The target is a DUF218 domain-containing protein from Anaerostipes.

Target sequence: MKTGFISDVNQIAGFLAERNIETLSRETLKAVSGQEQADAVLVFGNDLPYTAEFASEVFKKGIAKKMIFCGGIGHSTGRLRKAVGESPAYPWDTQELEDLTEAEIYARIACQIYKTDPADIYLDKESTNSGENAENALKIIKEHGIGKQILILIQDPLLQKRASASLKRYETESRIISYAPFIPRLKEDGAWQTEIKNLWSRERMLQLILGEISRLRDDENGYGPRGKDFIVHVDVPEPVIGAYERLKKEYPEIESGAR

Starting nanobody, numbered sequentially along the chain: EVQLVESGGRLVRTGGSLRLSCAASGYTISTYAMGWFRQAPGKEREVVAAIYSVLLTTWYADSVKGRFTISRDNAKNTVYLQMNSLKPEDTAVYYCARGGKGTYHGDPDFRADYWGQGTQVTVSS

Predicted structure:
Amino acid sequence: MKTGFISDVNQIAGFLAERNIETLSRETLKAVSGQEQADAVLVFGNDLPYTAEFASEVFKKGIAKKMIFCGGIGHSTGRLRKAVGESPAYPWDTQELEDLTEAEIYARIACQIYKTDPADIYLDKESTNSGENAENALKIIKEHGIGKQILILIQDPLLQKRASASLKRYETESRIISYAPFIPRLKEDGAWQTEIKNLWSRERMLQLILGEISRLRDDENGYGPRGKDFIVHVDVPEPVIGAYERLKKEYPEIESGAR
Amino acid sequence: EVQLVESGGRLVRTGGSLRLSCAASGYTISTYAMGWFRQAPGKEREVVAAIYSVLLTTWYADSVKGRFTISRDNAKNTVYLQMNSLKPEDTAVYYCARGGKGTYHGDPDFRADYWGQGTQVTVSS
């Protein structure tokens, strides 16, 4: 495996895995916002079971008052079902998960593994993209009288930046804490630095990072105001663009993919 | 056609136990929320217990917590209500209901879309 590949992946993944506070704790939340507790933690649907585990730990520590899981049925749903159903960490097989949306799978993890009170959980079972995740989460907040002074957003680390930009497109009055559940980093041997299980295949990871950079670039083909106007403007640093161009050239057969 | 058929209601004495059954047909109960409701004479129908397929959780009205247990047997397509330590105020017609698609645990307005015909439970002093 080329040293340039590892460096380029890490450059992009580090940019995508947004954390706009150093640590997610009641203490740091109070320091940046004046409050120890967010009104809600929002979890947008993705491939990874760990996203729900991390969000459930955040909730268990009393960092948020409510949990909102977003995500219907999409291409990533099969990956999530397989990751959960084939893992010895979970007591359900893929057959038991076959009819569940991403939001429902995540909520089951929260309730059954983390013993979260289901009265504190809200589900958006319909959304199929980040814009719909954002819109439906905000609708739930309004309909149920959940506060929105402070919102925590947790997504697949490789989708975190665009998820944040999607939410900011629809919500301008809330303080949004964007906090990727971990920062993906490849070691020199090509293995992930983290011990988290059930991550992306190599091909899926490449699809995500290349697709996310093309969507985040604010040009006529991207999702920003100069293109499709699905997200707020995002500045993509020159080193990240360089890494993206090198990887795209090296792997021209990889078609960008997201949810 | 969706049908829910309750059975097991009868006269029991205070402190007694009783198990109600609800046999479902026309759909698979494992993918829906299911609930037991009751209606005492002169009162509105109220939810007593619910079992949710999505979150795999149960919910009980405060008046029955610790005494009643809802369960399901997916192989028999049947929902049960085990009622222990029965009191005269538990006297009612008990109805099985299916929650509508999207029925959510913790929603005080359990939104039933199909109902059984009911089974009478009478608890004597």
């Amino acid at each position: 495996m080329k040293t340039g590949f590892i460096s380029d992946v890490n450059q992009i993944a580090g940019f995508l895995a947004e954390r706009n506070i150093e640590t997610l704790s009641r203490e740091t939340l109070k320091a940046v916002s004046g409050q120890e507790q967010a009104d809600a933690v929002l979890v947008f649907g993705n491939d990874l079971p760990y996203t729900a585990e991390f969000a459930s730990e955040v909730f268990k520590k009393g960092i948020a008052k409510k949990m909102i899981f977003c995500g219907g049925i999409g291409h990533s749903t099969g990956r999530l079902r397989k990751a959960v159903g084939e893992s010895p960490a979970y007591p359900w097989d893929t057959q038991e998960l076959e009819d569940l949306t991403e939001a429902e799978i995540y909520a089951r993890i929260a309730c059954q593994i983390y013993k979260t009170d289901p009265a504190d959980i809200y589900l958006d079972k319909e959304s199929t993209n980040s814009g719909e995740n954002a819109e439906n989460a905000l609708k739930i907040i309004k309909e149920h009288g959940i506060g929105k002074q402070i919102l925590i957003l947790i997504q697949d680390p490789l989708l975190q930046k665009r998820a944040s930009a999607s939410l900011k497109r629809y919500e301008t009055e809330s303080r949004i804490i964007s906090y990727a559940p971990f920062i993906p980093r490849l070691k020199e041997d090509g293995a992930w630095q983290t011990e988290i299980k059930n991550l992306w295949s190599r091909e899926r990871m490449l699809q995500l990072i290349l697709g996310e950079i093309s969507r985040l670039r604010d040009d006529e083909n991207g999702y920003g105001p100069r293109g499709k106007d699905f997200i707020v403007h995002v500045d993509v640093p020159e080193p990240v663009i360089g890494a993206y161009e090198r990887l795209k050239k090296e792997y021209p057969e990889i078609e960008s993919g997201a949810r | 056609e969706v049908q829910l058929v309750e059975s097991g209601g009868r006269l029991v004495r205070t402190g007694g136990s009783l198990r109600l059954s609800c046999a479902a047909s026309g759909y698979t109960i494992s993918t829906y929320a299911m609930g037991w409701f009751r209606q005492a004479p002169g009162k509105e129908r109220e939810v007593v217990a619910a079992i949710y397929s999505v979150l795999l959780t149960t919910w009980y009205a405060d008046s029955v917590k610790g005494r009643f247990t809802i369960s399901r047997d997916n192989a028999k397509n049947t929902v049960y209500l085990q009622m222990n330590s029965l009191k005269p105020e538990d006297t009612a017609v008990y109805y099985c209901a299916r929650g509508g698609k999207g029925t959510y645990h913790g929603d005080p307005d359990f939104r039933a879309d199909y109902w059984g015909q009911g089974t009478q439970v009478t608890v004597s002093s």

All the structures and effects on binding described here come from computation, not from experiments.

## Variant 1: T57V

The nanobody's Thr57, in CDR2, rests against target Cys111 and Pro118. With valine there, the variant is predicted to bind worse. No reliable pose emerges, but since valine is about the same size as threonine, the missing hydroxyl may matter. The starting design remains the parent sequence.

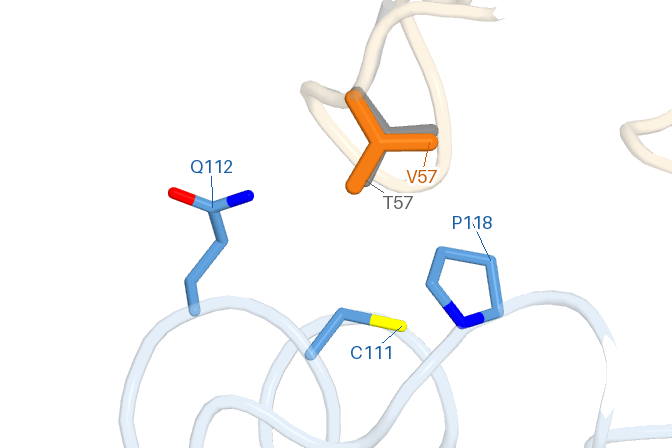
T57V beside Cys111, Gln112 and Pro118, with the old side chain in gray, the new one in orange and target residues in blue. Throughout, dashed lines are the polar contacts of just the one model drawn; a bond that most other predictions lack is treated as absent in the text.

## Variant 2: V54S and H105K

Val54 in CDR2 touches target Glu104 and makes a backbone hydrogen bond to target Arg108, while His105 in CDR3 lies against target Pro118. The predicted effect of replacing both is strongly negative. The variant cannot be placed with confidence, and although lost packing is a plausible cause, this pair alone cannot show which mutation is responsible.

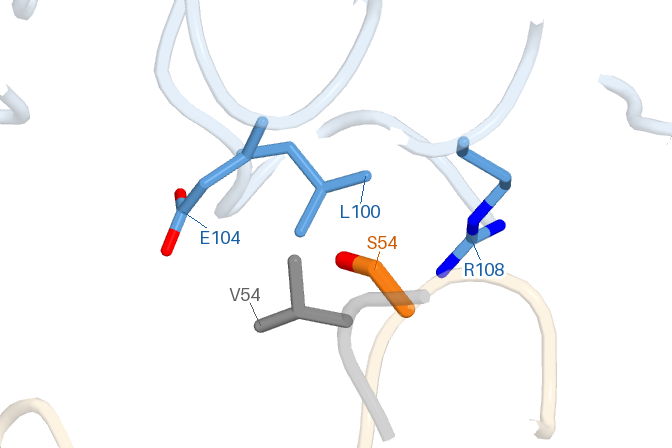
V54S overlaid on the parent's pose, near target Leu100, Glu104 and Arg108.

## Variant 3: V54D and H105N

Here Val54, next to target Glu104, becomes aspartate, and His105, next to target Pro118, becomes asparagine. This variant is predicted to bind much worse than the parent sequence. Its pose is uncertain, but a new carboxylate so close to Glu104 could be repelled by it.

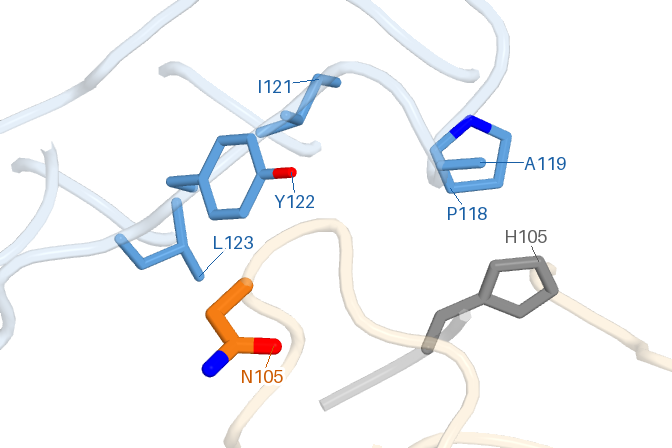
H105N overlaid on the parent's pose, with target Pro118, Ala119 and Ile121 to Leu123.

## Variant 4: L55R and L56V

Leu55 in CDR2 covers Ala107 and Cys111 on a target helix, and its neighbor Leu56 sits among target Trp92, Arg108 and Gln112. Both make backbone hydrogen bonds to Gln112. Mutating them together has a large negative predicted effect. There is no dependable structure to inspect, though arginine would bring charge to a nonpolar patch and valine may be too short to fill leucine's space.

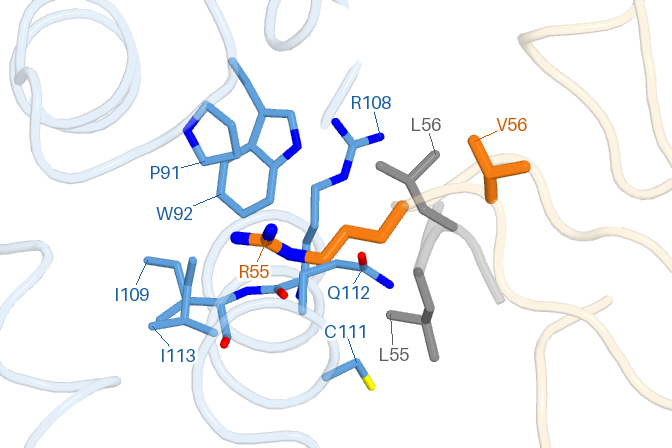
L55R and L56V overlaid on the parent's pose, with target residues including Trp92, Arg108, Cys111 and Gln112.

## Variant 5: L56F and G102D

Phenylalanine replaces Leu56 beside target Trp92, Arg108 and Gln112, and aspartate replaces CDR3's Gly102, which only grazes target Lys125. Binding is predicted to be worse. The new contacts are unresolved, so the cause could be the rigid ring, the loss of glycine's flexibility, or both.

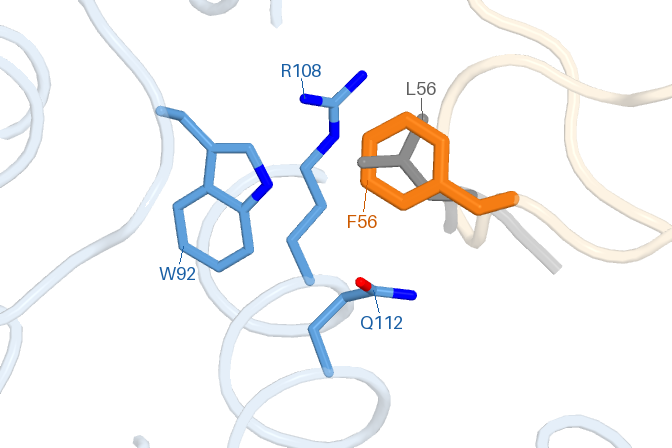
L56F with target Trp92, Arg108 and Gln112.

## Variant 6: S53P

Ser53 in CDR2 is linked to target Arg108 by a backbone hydrogen bond. The proline variant is predicted to bind far worse, and it settles into no clear pose. Proline restricts the backbone and lacks an amide hydrogen, so it probably distorts the loop that presents the neighboring side chains.

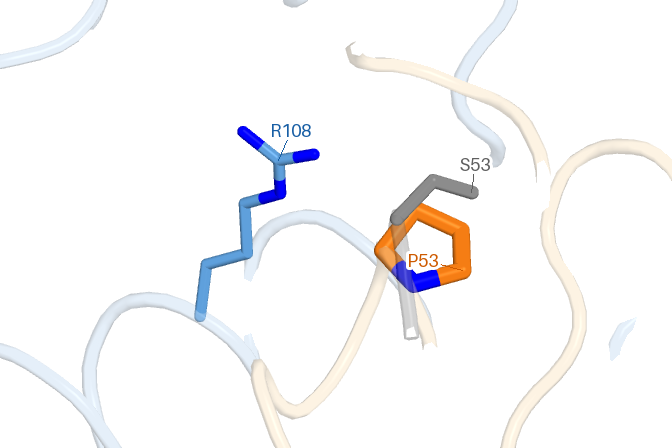
S53P next to target Arg108.

## Variant 7: V54S

This time the only mutation is at Val54, which contacts target Glu104 and Arg108. The predicted effect is strongly negative, so V54S would be enough to account for the loss in variant 2. No trustworthy pose is available, but in this background the loop may depend on valine's bulk. The parent sequence is still the starting design.

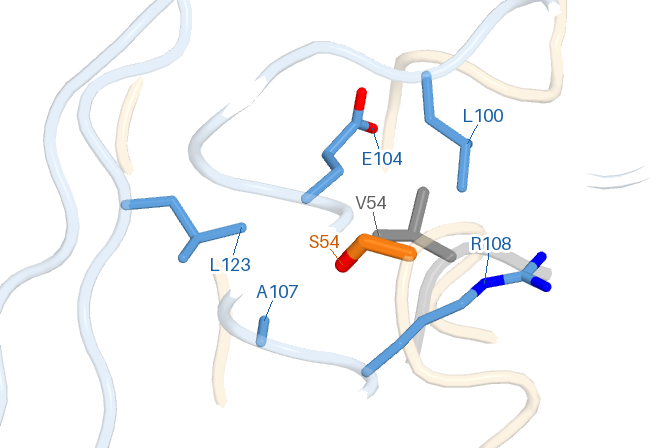
V54S among target Leu100, Glu104, Ala107, Arg108 and Leu123.

## Variant 8: L55T and Y104I

Leu55 lies over target Ala107 and Cys111, whereas the nanobody's Tyr104, in CDR3, only brushes target Ile121 and Tyr122. With both mutated, the nanobody is predicted to bind far better, and this becomes the parent sequence.

Thr55 keeps the leucine's partners, including the backbone hydrogen bond to target Gln112. Ile104 now nestles against Ile121 and Leu123 on a target strand. This nonpolar packing is the likelier source of the gain, although neither mutation is tested alone.

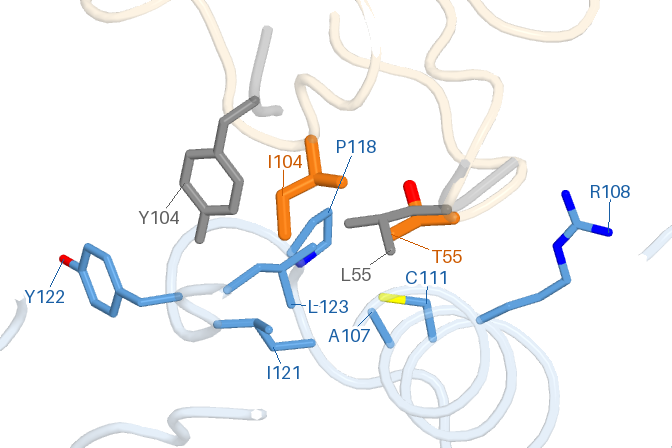
L55T and Y104I, with target residues including Ala107, Cys111, Ile121 and Leu123.

## Variant 9: T31H and I104L

Thr31 in CDR1 touches target Asp99, and Ile104 meets target Ile121 and Leu123. Against the new parent sequence, the predicted effect is sharply negative. The binding mode is undetermined. Leucine branches differently from isoleucine and may fit the strand poorly, but the larger histidine could equally be responsible.

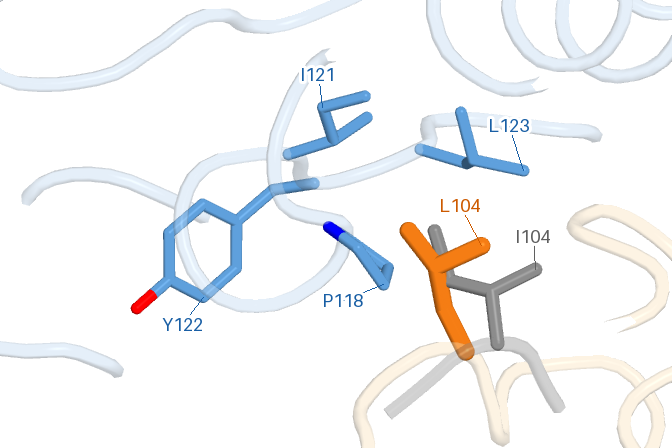
I104L near target Pro118, Ile121, Tyr122 and Leu123.

## Variant 10: D107G

Asp107 in CDR3 has no lasting contact with the target. Changing it to glycine has a positive predicted effect, and the mutation joins the parent sequence. Gly107 has no consistent partner either, so contacts do not explain the gain. Perhaps the loop benefits from more backbone freedom or from losing a charge.

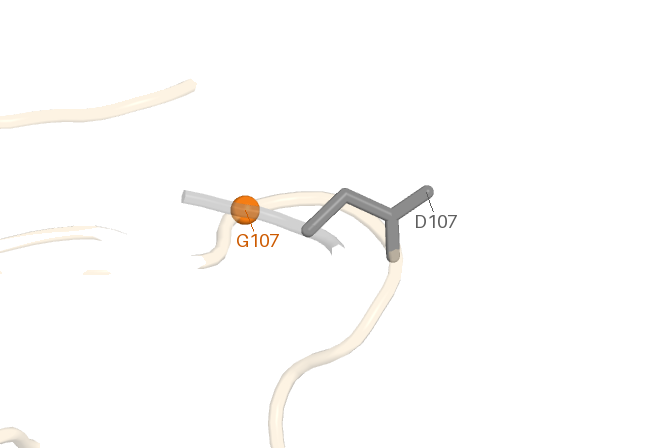
D107G, with no target residue close enough to be drawn.

## Variant 11: V54S and T55L

Serine again replaces Val54 beside target Glu104 and Arg108, while Thr55, over target Ala107 and Cys111, returns to leucine. The variant is predicted to bind better and takes over as the parent sequence.

Ser54 keeps valine's contacts and adds a hydrogen bond to target Glu104, which Leu55 now reaches too. The pose also shifts. Nanobody Tyr52 and Trp59 meet target Pro118 and Ala119 respectively, and Gly102 forms a backbone-to-backbone hydrogen bond with target Lys125. In exchange, Ser53 loses its bond to target Arg108, Ile104 leaves target Ile121, and His105 leaves target Pro118.

V54S alone is strongly unfavorable in the starting design, so its effect appears to depend on context. The intervening CDR3 mutations may permit a pose in which the hydroxyl is useful.

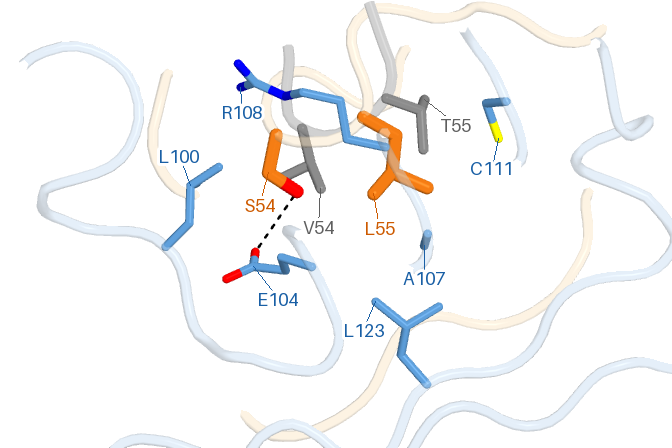
V54S and T55L, with target residues including Glu104, Ala107, Arg108 and Cys111.

## Variant 12: S54V and L56Q

Ser54, hydrogen-bonded to target Glu104, goes back to valine, and Leu56, against target Trp92, Arg108 and Gln112, becomes glutamine. Predicted binding is much worse, with no convincing pose. Valine cannot make the side-chain hydrogen bond, and a polar amide probably substitutes poorly for leucine beside the tryptophan.

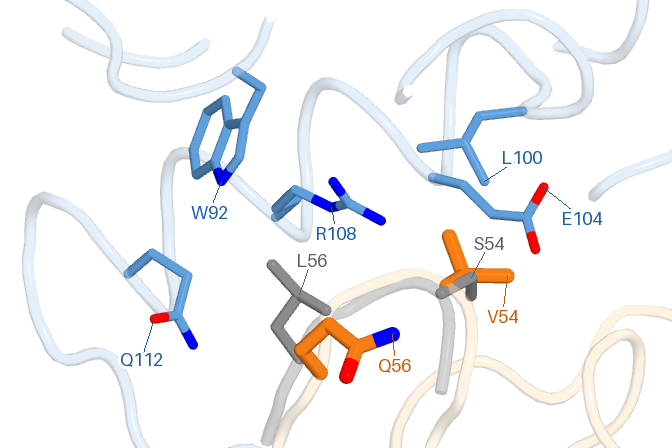
S54V and L56Q overlaid on the parent's pose, with target Trp92, Leu100, Glu104, Arg108 and Gln112.

## Variant 13: G102A

In the parent sequence, Gly102 pairs its backbone with that of target Lys125. Adding a methyl group has a negative predicted effect.

Ala102 instead bonds to the backbone of target Leu123 and touches target Ile140. As the nanobody shifts, its Thr31 and Tyr52 gain hydrogen bonds to target Lys125, and its Lys101 forms a salt bridge with target Glu126. However, Tyr52, Ser54 and Leu55 lose their packing against target Pro118, Glu104 and Cys111 respectively. The new polar contacts apparently do not make up for a looser CDR2.

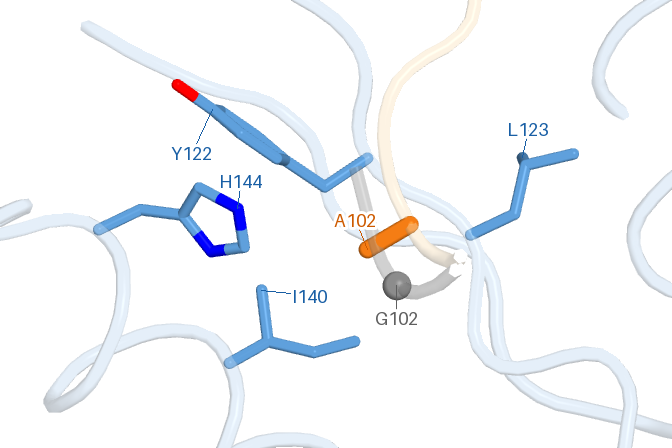
G102A with the parent nanobody overlaid on the new pose, near target Tyr122, Leu123, Ile140 and His144.

## Variant 14: L56D and T103Y

Leu56 fills the space by target Trp92, Arg108 and Gln112, while Thr103 in CDR3 hardly reaches target Leu123 and Lys125. This variant is predicted to bind far worse, leaving the parent sequence unchanged.

Asp56 retains only the Gln112 contacts, and neighboring Leu55 loses both its packing against target Cys111 and its backbone bond to Gln112. Tyr103 picks up target Asp124 and Ile140, but the disruption along the helix seems to outweigh that.

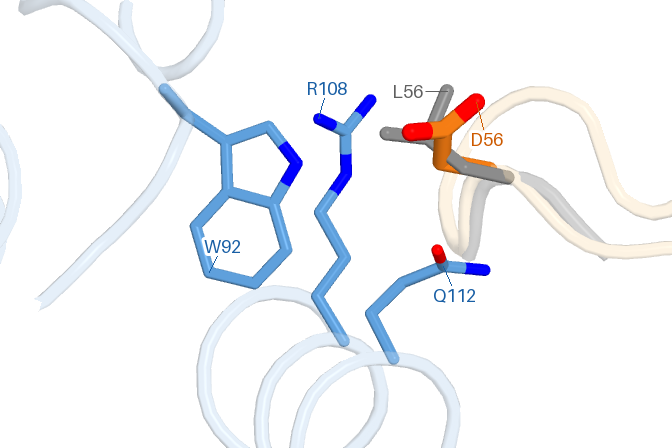
L56D with target Trp92, Arg108 and Gln112.

## What the predictions favor

The best design is variant 11, which differs from the start by V54S, Y104I and D107G and is predicted to bind far better.

Its sequence: EVQLVESGGRLVRTGGSLRLSCAASGYTISTYAMGWFRQAPGKEREVVAAIYSSLLTTWYADSVKGRFTISRDNAKNTVYLQMNSLKPEDTAVYYCARGGKGTIHGGPDFRADYWGQGTQVTVSS

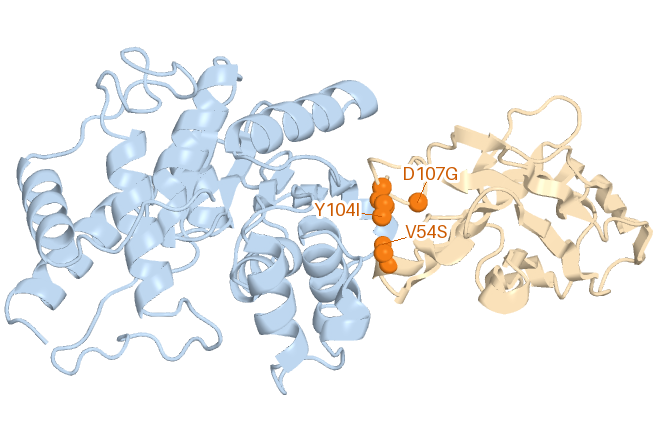
The whole final complex, with the target in pale blue, the nanobody in pale orange and side chains that differ from the start as orange spheres.

In this confidently modelled complex, CDR2 covers the target helix spanning Glu104 to Gln112. The predictions favor leucine at nanobody position 56, against target Trp92, and threonine over valine at 57. Position 55 accommodates leucine or threonine. Serine at 54 offers a hydrogen bond to target Glu104, but is favored only alongside the two CDR3 mutations.

CDR3 follows the target from Ile121 to Lys125, pairing backbones through its Gly102, Ile104 and Gly106. Here the predictions favor glycine at 102 and 107 and, probably, nonpolar isoleucine at 104. Nanobody His105 and Asp109 add hydrogen bonds to target His144 and Tyr122 respectively, and nanobody Arg111 forms a salt bridge with target Glu143.

The predictions argue against proline at nanobody position 53 and alanine at 102. Less certainly, because these mutations only appear in pairs, they also disfavor aspartate at 54, arginine at 55, and shorter, aromatic, polar or charged replacements for Leu56.